User: My target is a C-type lysozyme inhibitor domain-containing protein from Rhizobiaceae, and my binder is an antibody Fv.

Target sequence: MIRRLRVIAGLVAFAAPAMPAMAEDVPTAVYKCDGGSTFTVRFENDTAYVSFPDGKTYDLPVAISGDGFRYEADGVELRGRGEDATLTVPGTAPLVCRAEDAD

Starting design: VH: EVQLVQSGAEVKKPGESLKISCKGSGYDFTEHWIGWVRQMPGKGLEWMGDIFPKDSDTYYSEKFKVQVTISADKSISTAYLQWSSLKASDTAMYYCARDGDEPYVGLVYWGQGTLVTVSS VL: DIVMTQTPLSLSVTPGQPASISCRSSQSLVAPLRKNVLHWYLQKPGQSPQLLIYEASKRHEGVPDRFSGSGSGTDFTLKISRVEAEDVGVYYCMQIAGSPHTFGQGTKVEIK

Predicted structure:
């Protein structure tokens, strides 16, 4: 007495991640720094998401500042105004930077 | 309560040096920008520059960059505005002001002003 | 430098009547993080400036609701719905979107 084994090929369709409304309205900036370093910042949900070309990232929550912006976590600080920013990482010299000629 | 108390009025001659002060109290002095604002007699307000006392990061309006020095002594919660050689055109009221507690709130707390008179 | 232009430079108002002050910037005041980084100050006779409105439209704590701010980009307006004697002074707009920070020329408000 042999039970029919049905092999159900369940294709778990991995839905491609739905692109959230692709937001050119999320503030971003590309910074070029003294010494040749560059990084990108995305400002979203009271957090600055700092990304370097080598894949290093920092997620910096908003900090107190009434003159421009300041984001800080664990001694890593992004502080700036207008086109200017300084990124400080513990144990390294501060990066003194300007935003590229986008707005 | 946040307070900014400035040094008293000054009467000086052209060519003299001067350093005026702004003492902050009621908050963490190192965590806020202190700005300096000039008001010439009968004129409007002019932003001169500011300082972040924690690390002495300093910005100047180009108009004032070579005319004044902005500094701070965080051990005594005091910011300074300094001239090495006064001119008659430096006659004005000078205000210090502290920034707010949220990004981009601007200058919220103001000192009482220091009147500087430079005449020959 | 971002140039801030106020109009009118002087305003004489009957008590209880509305007043409106315009401020125009030479560049958009939208900072990367926040829009419309434009503030309004009042300097009463013989006093230090005081913050009235920040971020174009937000009233500072303790500021009466007869003061309102509006505008975006380069064009901003301060309105006083009913001018009172205590509102006399010089009104300044200020931007902190760029360095250096800059003020408008001021608008003197008087009671007639």
């Amino acid at each position: 007495m042999i039970r029919r084994l049905r092999v159900i090929a369940g294709l778990v369709a991995f839905a491609a991640p739905a692109m959230p409304a692709m937001a050119e309205d999320v503030p971003t900036a590309v910074y070029k720094c003294d010494g040749g370093s560059t990084f990108t910042v995305r400002f979203e949900n009271d957090t600055a998401y700092v990304s370097f070309p080598d894949g290093k990232t920092y997620d910096l929550p908003v900090a107190i500042s009434g003159d421009g912006f300041r984001y800080e976590a664990d001694g890593v600080e992004l502080r700036g105004r207008g086109e200017d920013a300084t990124l400080t990482v513990p144990g390294t010299a501060p990066l003194v930077c300007r935003a590229e000629d986008a707005d | 309560e946040v307070q900014l108390v400035q040094s008293g009025a000054e009467v000086k001659k052209p060519g003299e040096s001067l350093k005026i002060s702004c003492k902050g109290s009621g908050y963490d002095f190192t965590e806020h920008w202190i700005g300096w604002v000039r008001q010439m007699p009968g004129k409007g307000l002019e932003w001169m520059g500011d300082i972040f006392p924690k690390d002495s990061d300093t910005y100047y309006s180009e108009k004032f960059k070579v005319q004044v020095t902005i500094s701070a002594d965080k051990s005594i919660s005091t910011a300074y505005l300094q001239w090495s050689s006064l001119k008659a055109s430096d006659t004005a009221m000078y205000y210090c002001a502290r920034d707010g507690d949220e990004p981009y709130v601007g200058l919220v707390y103001w000192g009482q002003g220091t009147l500087v008179t430079v005449s020959s | 430098d971002i140039v801030m232009t106020q109009t009118p430079l002087s305003l004489s108002v009957t008590p209880g009547q509305p007043a409106s002050i315009s401020c125009r910037s030479s560049q958009s005041l939208v900072a990367p993080l926040r829009k419309n980084v434009l503030h309004w100050y009042l300097q009463k006779p013989g006093q230090s400036p005081q913050l009235l409105i920040y971020e174009a439209s937000k009233r500072h704590e303790g500021v009466p609701d007869r003061f309102s701010g509006s505008g975006s980009g380069t064009d901003f307006t301060l309105k006083i719905s009913r001018v009172e004697a205590e509102d006399v002074g010089v009104y300044y707009c200020m931007q902190i979107a760029g360095s250096p920070h800059t003020f408008g020329q001021g608008t003197k408000v008087e009671i007639k």

Where do they meet?

Model: The site centres on the target's Ser65–Gly68 loop, with Arg70, Arg79 and Arg81 supplying positive charge and Phe43 and Phe69 offering nonpolar surface. All structures and outcomes here are computed rather than measured, so real binding may differ. Numbering runs sequentially along each chain. Each variant is built on and compared with the reference, the best design so far.

User: Does heavy-chain p.Gly100Met tend to improve or spoil binding?

Model: It is predicted to spoil it badly. This CDR-H3 glycine hydrogen-bonds to target Gly66, backbone to backbone. With methionine the antibody cannot be placed reliably, perhaps because such a close approach leaves no room for a long side chain.

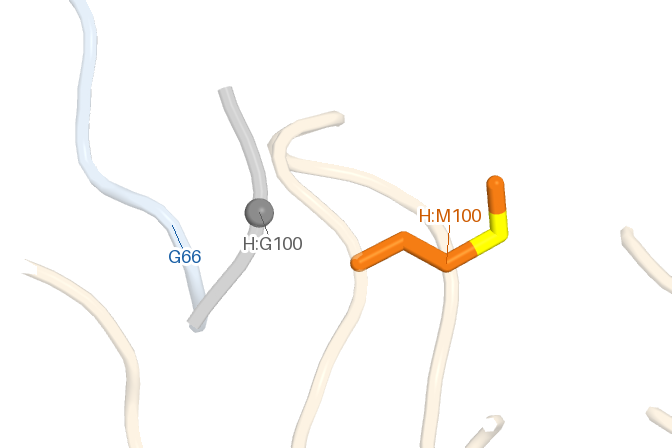
Heavy-chain p.Gly100Met with target Gly66; close-ups show the old side chain gray, the new one orange and target residues blue. Each close-up shows one of several predicted models, with close polar atoms joined by dashes; the text counts only contacts that most of the models share.

User: Will heavy-chain p.Glu102Leu let the binder engage more strongly?

Model: No, less strongly, by prediction. Either residue at this CDR-H3 position only grazes target Ser65 and Gly66, so the contacts do not explain the loss.

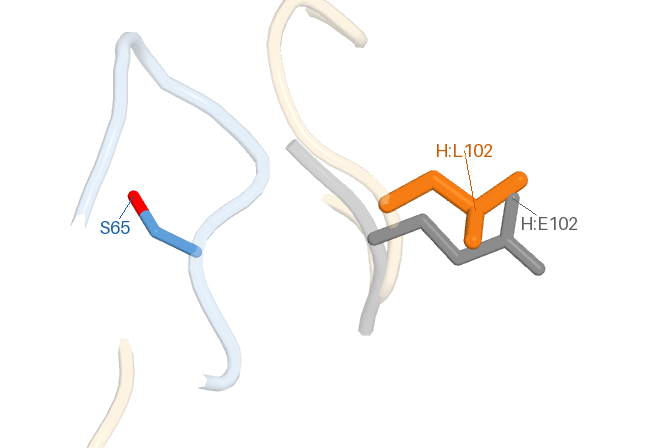
Heavy-chain p.Glu102Leu with target Ser65.

User: Is binding worse or better with heavy-chain p.Phe52Ala plus light-chain p.Pro32Gly?

Model: Predicted binding is far worse. The CDR-H2 phenylalanine rests against target Arg70 and Arg79, while the CDR-L1 proline brushes target Pro27, Phe43 and Gly82. The variant has no dependable docking arrangement. Lost ring packing or a looser loop could be responsible, but neither substitution is isolated.

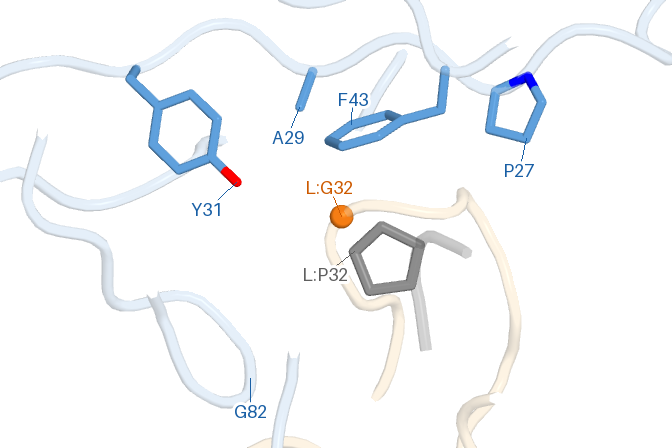
Light-chain p.Pro32Gly with target Pro27, Phe43 and Gly82.

User: Predict which way heavy-chain p.Tyr104Thr shifts affinity.

Model: Downward; predicted affinity drops sharply. This CDR-H3 tyrosine lies against target Gly68 and Phe69, and its backbone hydrogen-bonds to target Gly66 and Gly68. Threonine leaves the complex uncertain, suggesting that the ring helps seat the loop.

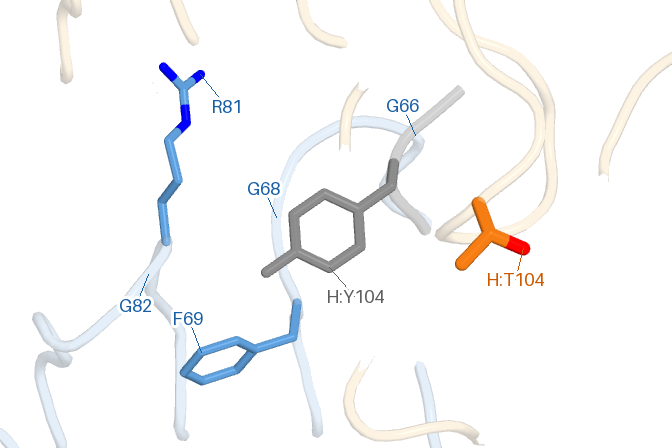
Heavy-chain p.Tyr104Thr with target Gly66, Gly68 and Phe69.

User: Does heavy-chain p.Tyr104Asp improve or spoil binding?

Model: It is expected to spoil it. Again, no trustworthy placement emerges. A short, charged aspartate seems a poor replacement for a ring against target Gly68 and Phe69.

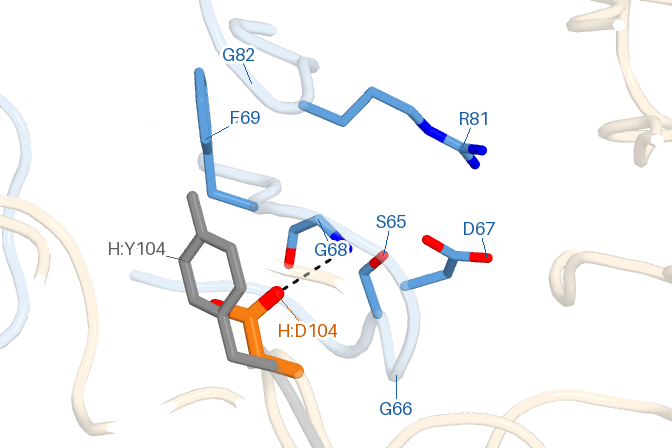
Heavy-chain p.Tyr104Asp with target Ser65 through Phe69.

User: Will heavy-chain p.Tyr104Glu with light-chain p.Leu33Phe strengthen engagement?

Model: No, modelled engagement is far weaker. In the reference, the tyrosine meets target Phe69 and the CDR-L1 leucine meets target Phe43; the variant's contacts are too uncertain to describe. This fits the earlier tyrosine replacements, although either substitution could contribute.

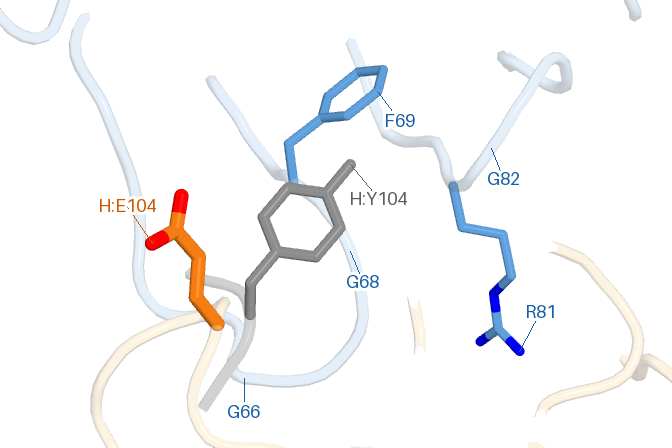
Heavy-chain p.Tyr104Glu, laid onto the reference pose, with target Gly68 and Phe69.

User: Is binding worse or better with light-chain p.Pro32Ile?

Model: Better, by prediction, and this becomes the reference. Where proline only skims target Phe43, isoleucine settles against it. Light-chain Arg34 also gains hydrogen bonds to the backbone of target Glu24, Asp25 and Val26. Hydrophobic packing and release from proline's backbone constraint may both help CDR-L1 fit.

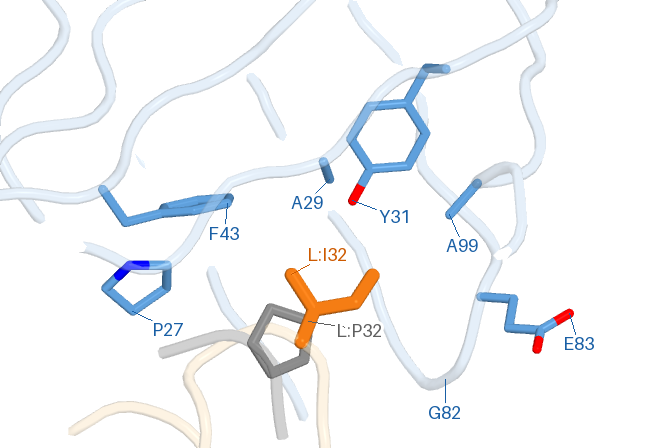
Light-chain p.Pro32Ile with target Pro27, Ala29 and Phe43.

User: Which way does light-chain p.Leu33Asn shift affinity?

Model: Downward, as modelled. Leucine sits against target Phe43, whereas asparagine only brushes target Pro27, and light-chain Arg34 loses its packing with target Val26. A polar amide probably suits this nonpolar patch less well.

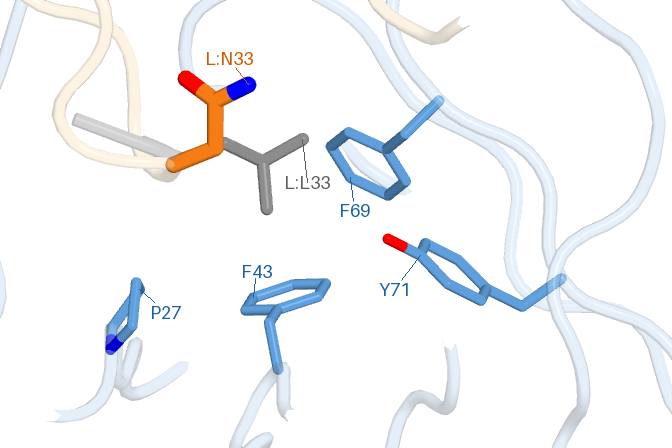
Light-chain p.Leu33Asn with target Pro27 and Phe43.

User: Does light-chain p.His101Leu help or harm binding?

Model: It is predicted to harm it. The CDR-L3 histidine touches and hydrogen-bonds to target Asp67; leucine's side chain cannot hydrogen-bond and keeps no consistent contact. Heavy-chain Asp99 also ends up near target Asp67, and heavy-chain Trp33 loses its packing with target Arg81. New packing elsewhere in CDR-L3 apparently cannot compensate.

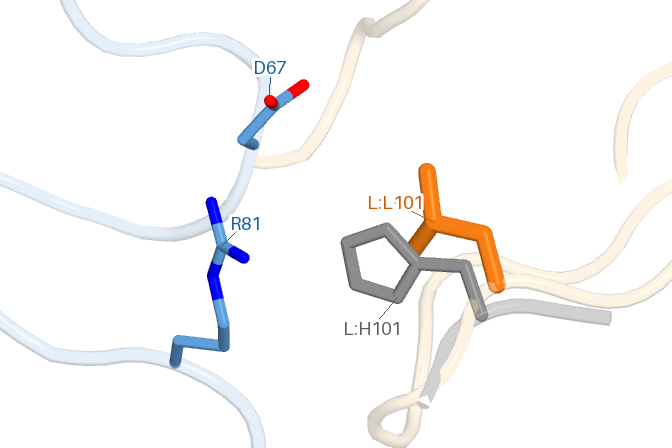
Light-chain p.His101Leu with target Asp67 and Arg81.

User: Will heavy-chain p.Trp33Asp let the binder engage more strongly?

Model: No, weaker engagement is expected. The CDR-H1 tryptophan lies against target Asp67 and Arg81. Aspartate forms a salt bridge with that arginine but puts negative charge beside target Asp67. Repulsion and the lost ring plausibly outweigh the bridge.

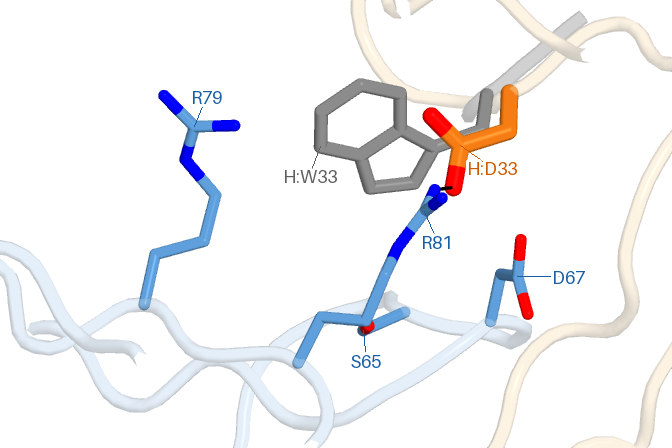
Heavy-chain p.Trp33Asp with target Asp67 and Arg81.

User: Is binding worse or better with heavy-chain p.Phe52Glu?

Model: Far worse in the prediction, with no reliable bound arrangement. Glutamate complements the charge of target Arg70 and Arg79, but lacks the flat face that phenylalanine offers them. That face seems to matter more, consistent with the earlier alanine-containing variant.

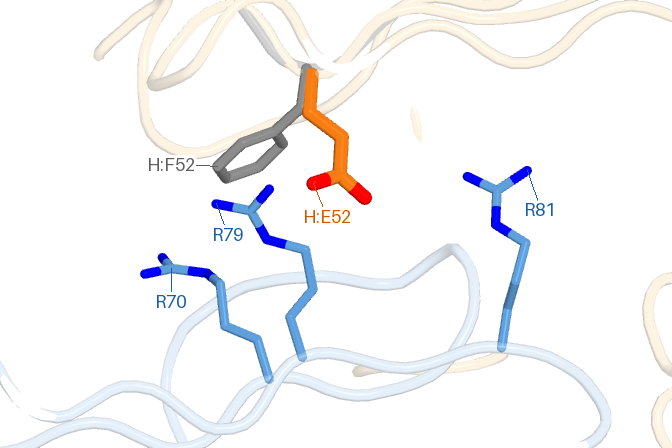
Heavy-chain p.Phe52Glu, laid onto the reference pose, with target Arg70, Arg79 and Arg81.

User: Predict how light-chain p.Ile32Tyr and p.Arg34Ile together shift affinity.

Model: Predicted affinity falls steeply. Tyrosine trades target Phe43 for Phe69 and Gly82, hydrogen-bonding to the latter's backbone, while the new isoleucine loses arginine's hold on target Glu24 through Pro27. The antibody shifts, and CDR-H3 loses hydrogen bonds to target Gly66 and Asp67. Neither substitution can be blamed alone.

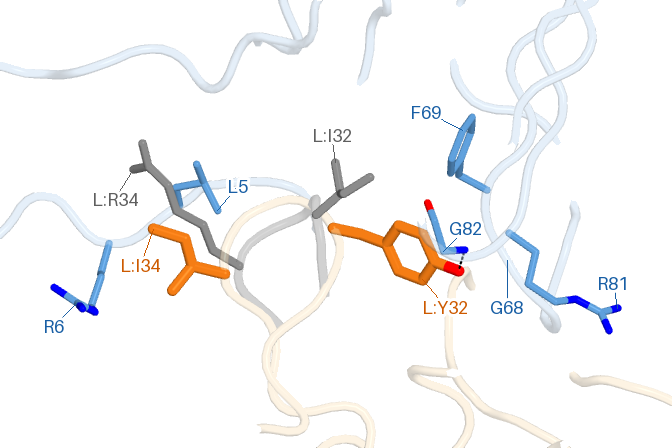
Light-chain p.Ile32Tyr and p.Arg34Ile with target Phe69 and Gly82, the old binder laid onto the new pose.

User: Does light-chain p.Arg34Phe tend to improve or spoil binding?

Model: It spoils predicted binding. Phenylalanine lies along target Asp25, Val26 and Pro27, but cannot donate arginine's hydrogen bonds to the target backbone. Packing alone appears insufficient here.

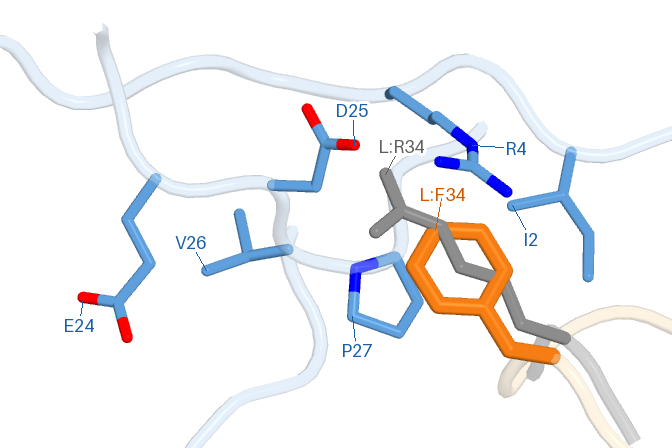
Light-chain p.Arg34Phe with target Glu24 through Pro27.

User: Will heavy-chain p.Gly106Val make engagement stronger?

Model: No, it is predicted to be about as strong, so the reference stays. This CDR-H3 position exchanges a backbone hydrogen bond with target Gly66 for packing against Asp67. Heavy-chain Asp99 and Gly100 lose hydrogen bonds, and heavy-chain Pro103 loses packing with target Val62. The new contact may offset these losses.

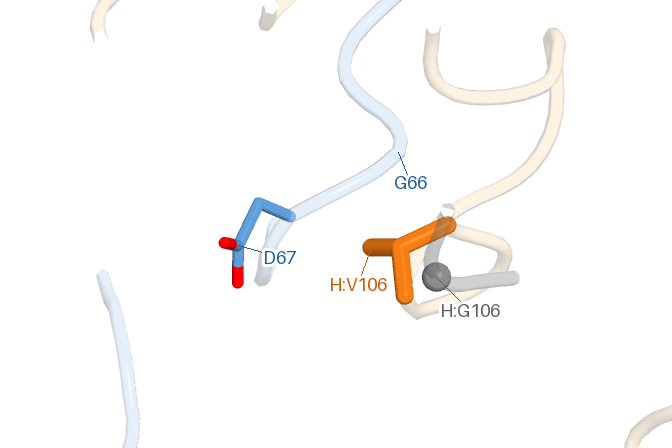
Heavy-chain p.Gly106Val with target Gly66 and Asp67.

User: Is binding worse or better with light-chain p.Ile96Thr and p.Ser99Thr?

Model: Better, as computed, and both join the reference. In CDR-L3, position 96 goes from skimming target Gly66 through Gly68 to skimming only Asp67, while position 99 still just reaches target Arg81. These faint contacts explain neither the gain nor which substitution supplies it.

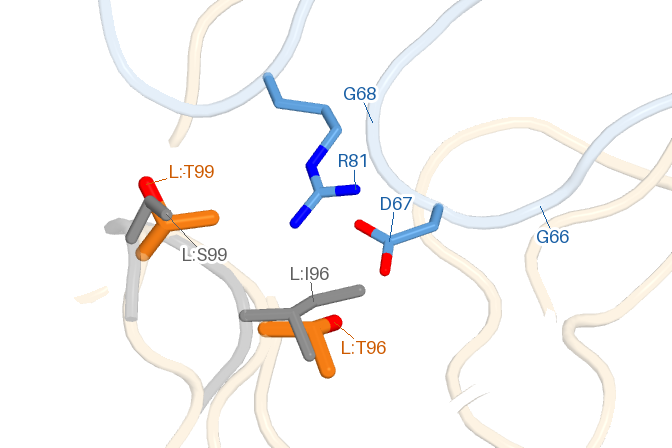
Light-chain p.Ile96Thr and p.Ser99Thr with target Gly66 through Gly68 and Arg81.

User: In which direction does heavy-chain p.Tyr104Arg move affinity?

Model: Downward, with a large predicted drop. Tyrosine's backbone bonds and its packing with target Gly68 and Phe69 give way to a glancing contact with target Ser65. Heavy-chain Asp99 and Gly100 lose contacts too. A long, positive side chain apparently cannot stand in for the ring either.

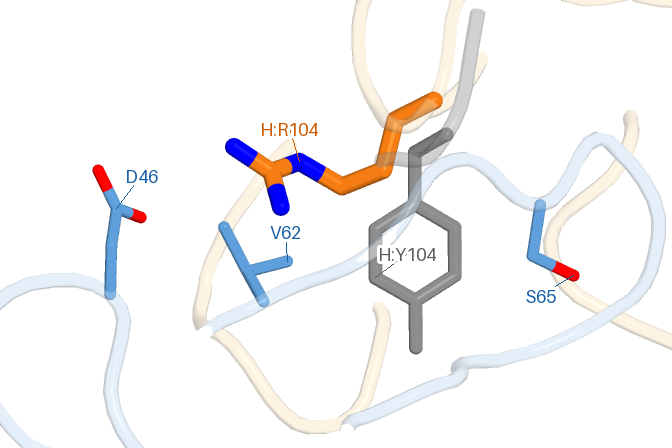
Heavy-chain p.Tyr104Arg with target Asp46, Val62 and Ser65, the old binder laid onto the new pose.

User: Does light-chain p.Pro100Val improve or spoil binding?

Model: It improves predicted binding and is carried forward. Neither residue consistently touches the target. However, light-chain Thr99 now rests against target Arg81 and hydrogen-bonds to it through its own backbone, and heavy-chain Tyr59 gains a hydrogen bond to target Asp84. Removing proline may let CDR-L3 and its neighbours settle closer.

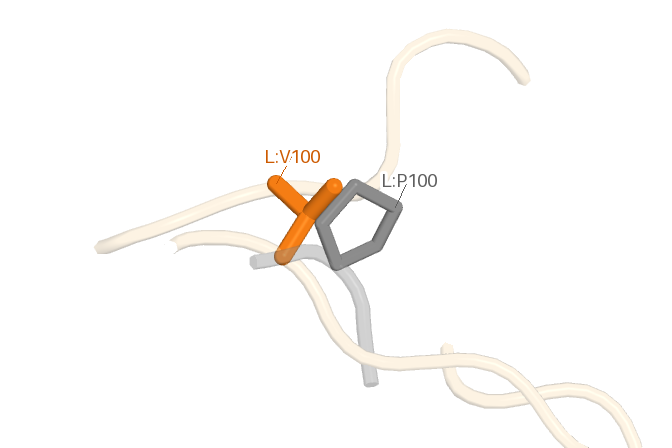
Light-chain p.Pro100Val, with no target residue near enough to draw.

User: Will heavy-chain p.Glu102Arg and p.Gly106Ala let the binder engage more strongly?

Model: No, about as strongly by prediction, and neither is kept. Arginine, like glutamate, only grazes the target loop. Alanine, like valine earlier, swaps the bond to target Gly66 for packing against Asp67, and heavy-chain Pro103 again loses packing with target Val62. The substitutions could each be neutral or could cancel out.

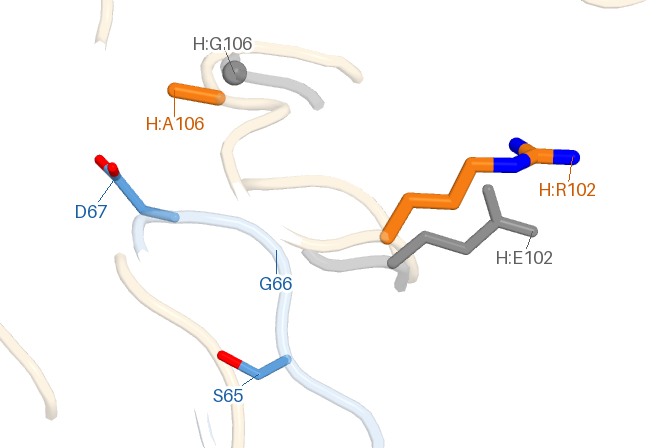
Heavy-chain p.Glu102Arg and p.Gly106Ala with target Ser65, Gly66 and Asp67.

User: Which design is best overall?

Model: The one carrying light-chain p.Pro32Ile, p.Ile96Thr, p.Ser99Thr and p.Pro100Val, with the heavy chain unchanged. Its predicted binding is far better than the start's, and its interface is modelled with confidence.

Final design: VH: EVQLVQSGAEVKKPGESLKISCKGSGYDFTEHWIGWVRQMPGKGLEWMGDIFPKDSDTYYSEKFKVQVTISADKSISTAYLQWSSLKASDTAMYYCARDGDEPYVGLVYWGQGTLVTVSS VL: DIVMTQTPLSLSVTPGQPASISCRSSQSLVAILRKNVLHWYLQKPGQSPQLLIYEASKRHEGVPDRFSGSGSGTDFTLKISRVEAEDVGVYYCMQTAGTVHTFGQGTKVEIK

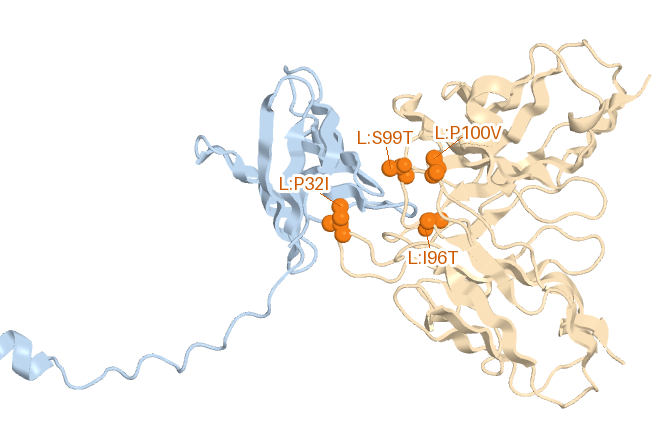
The final complex, target pale blue and binder pale orange, with side chains that differ from the start as orange spheres.

User: What does this target want from a binder?

Model: The predictions favor a CDR-H3 backbone held close to target Gly66 through Gly68, with tiny heavy-chain Gly100 and aromatic heavy-chain Tyr104. Against the target's arginines they favor the rings of heavy-chain Trp33 and Phe52. Heavy-chain Glu31, Asp50, Asp55 and Asp57 add salt bridges there, though no variant tests them.

On the light chain, they favor aliphatic Ile32 and Leu33 against target Phe43, and hydrogen-bond donors at Arg34 and His101, facing the target's Asp25–Val26 backbone and Asp67 respectively. Light-chain Val100 seems to help indirectly, while Thr96 and Thr99 are supported only as a pair.

They disfavor trading interface rings for charges, even complementary ones, replacing those donors with nonpolar side chains, a polar residue at light-chain position 33, bulk at heavy-chain position 100 and leucine at heavy-chain position 102. Heavy-chain position 106 appears to tolerate a small nonpolar side chain, without predicted gain.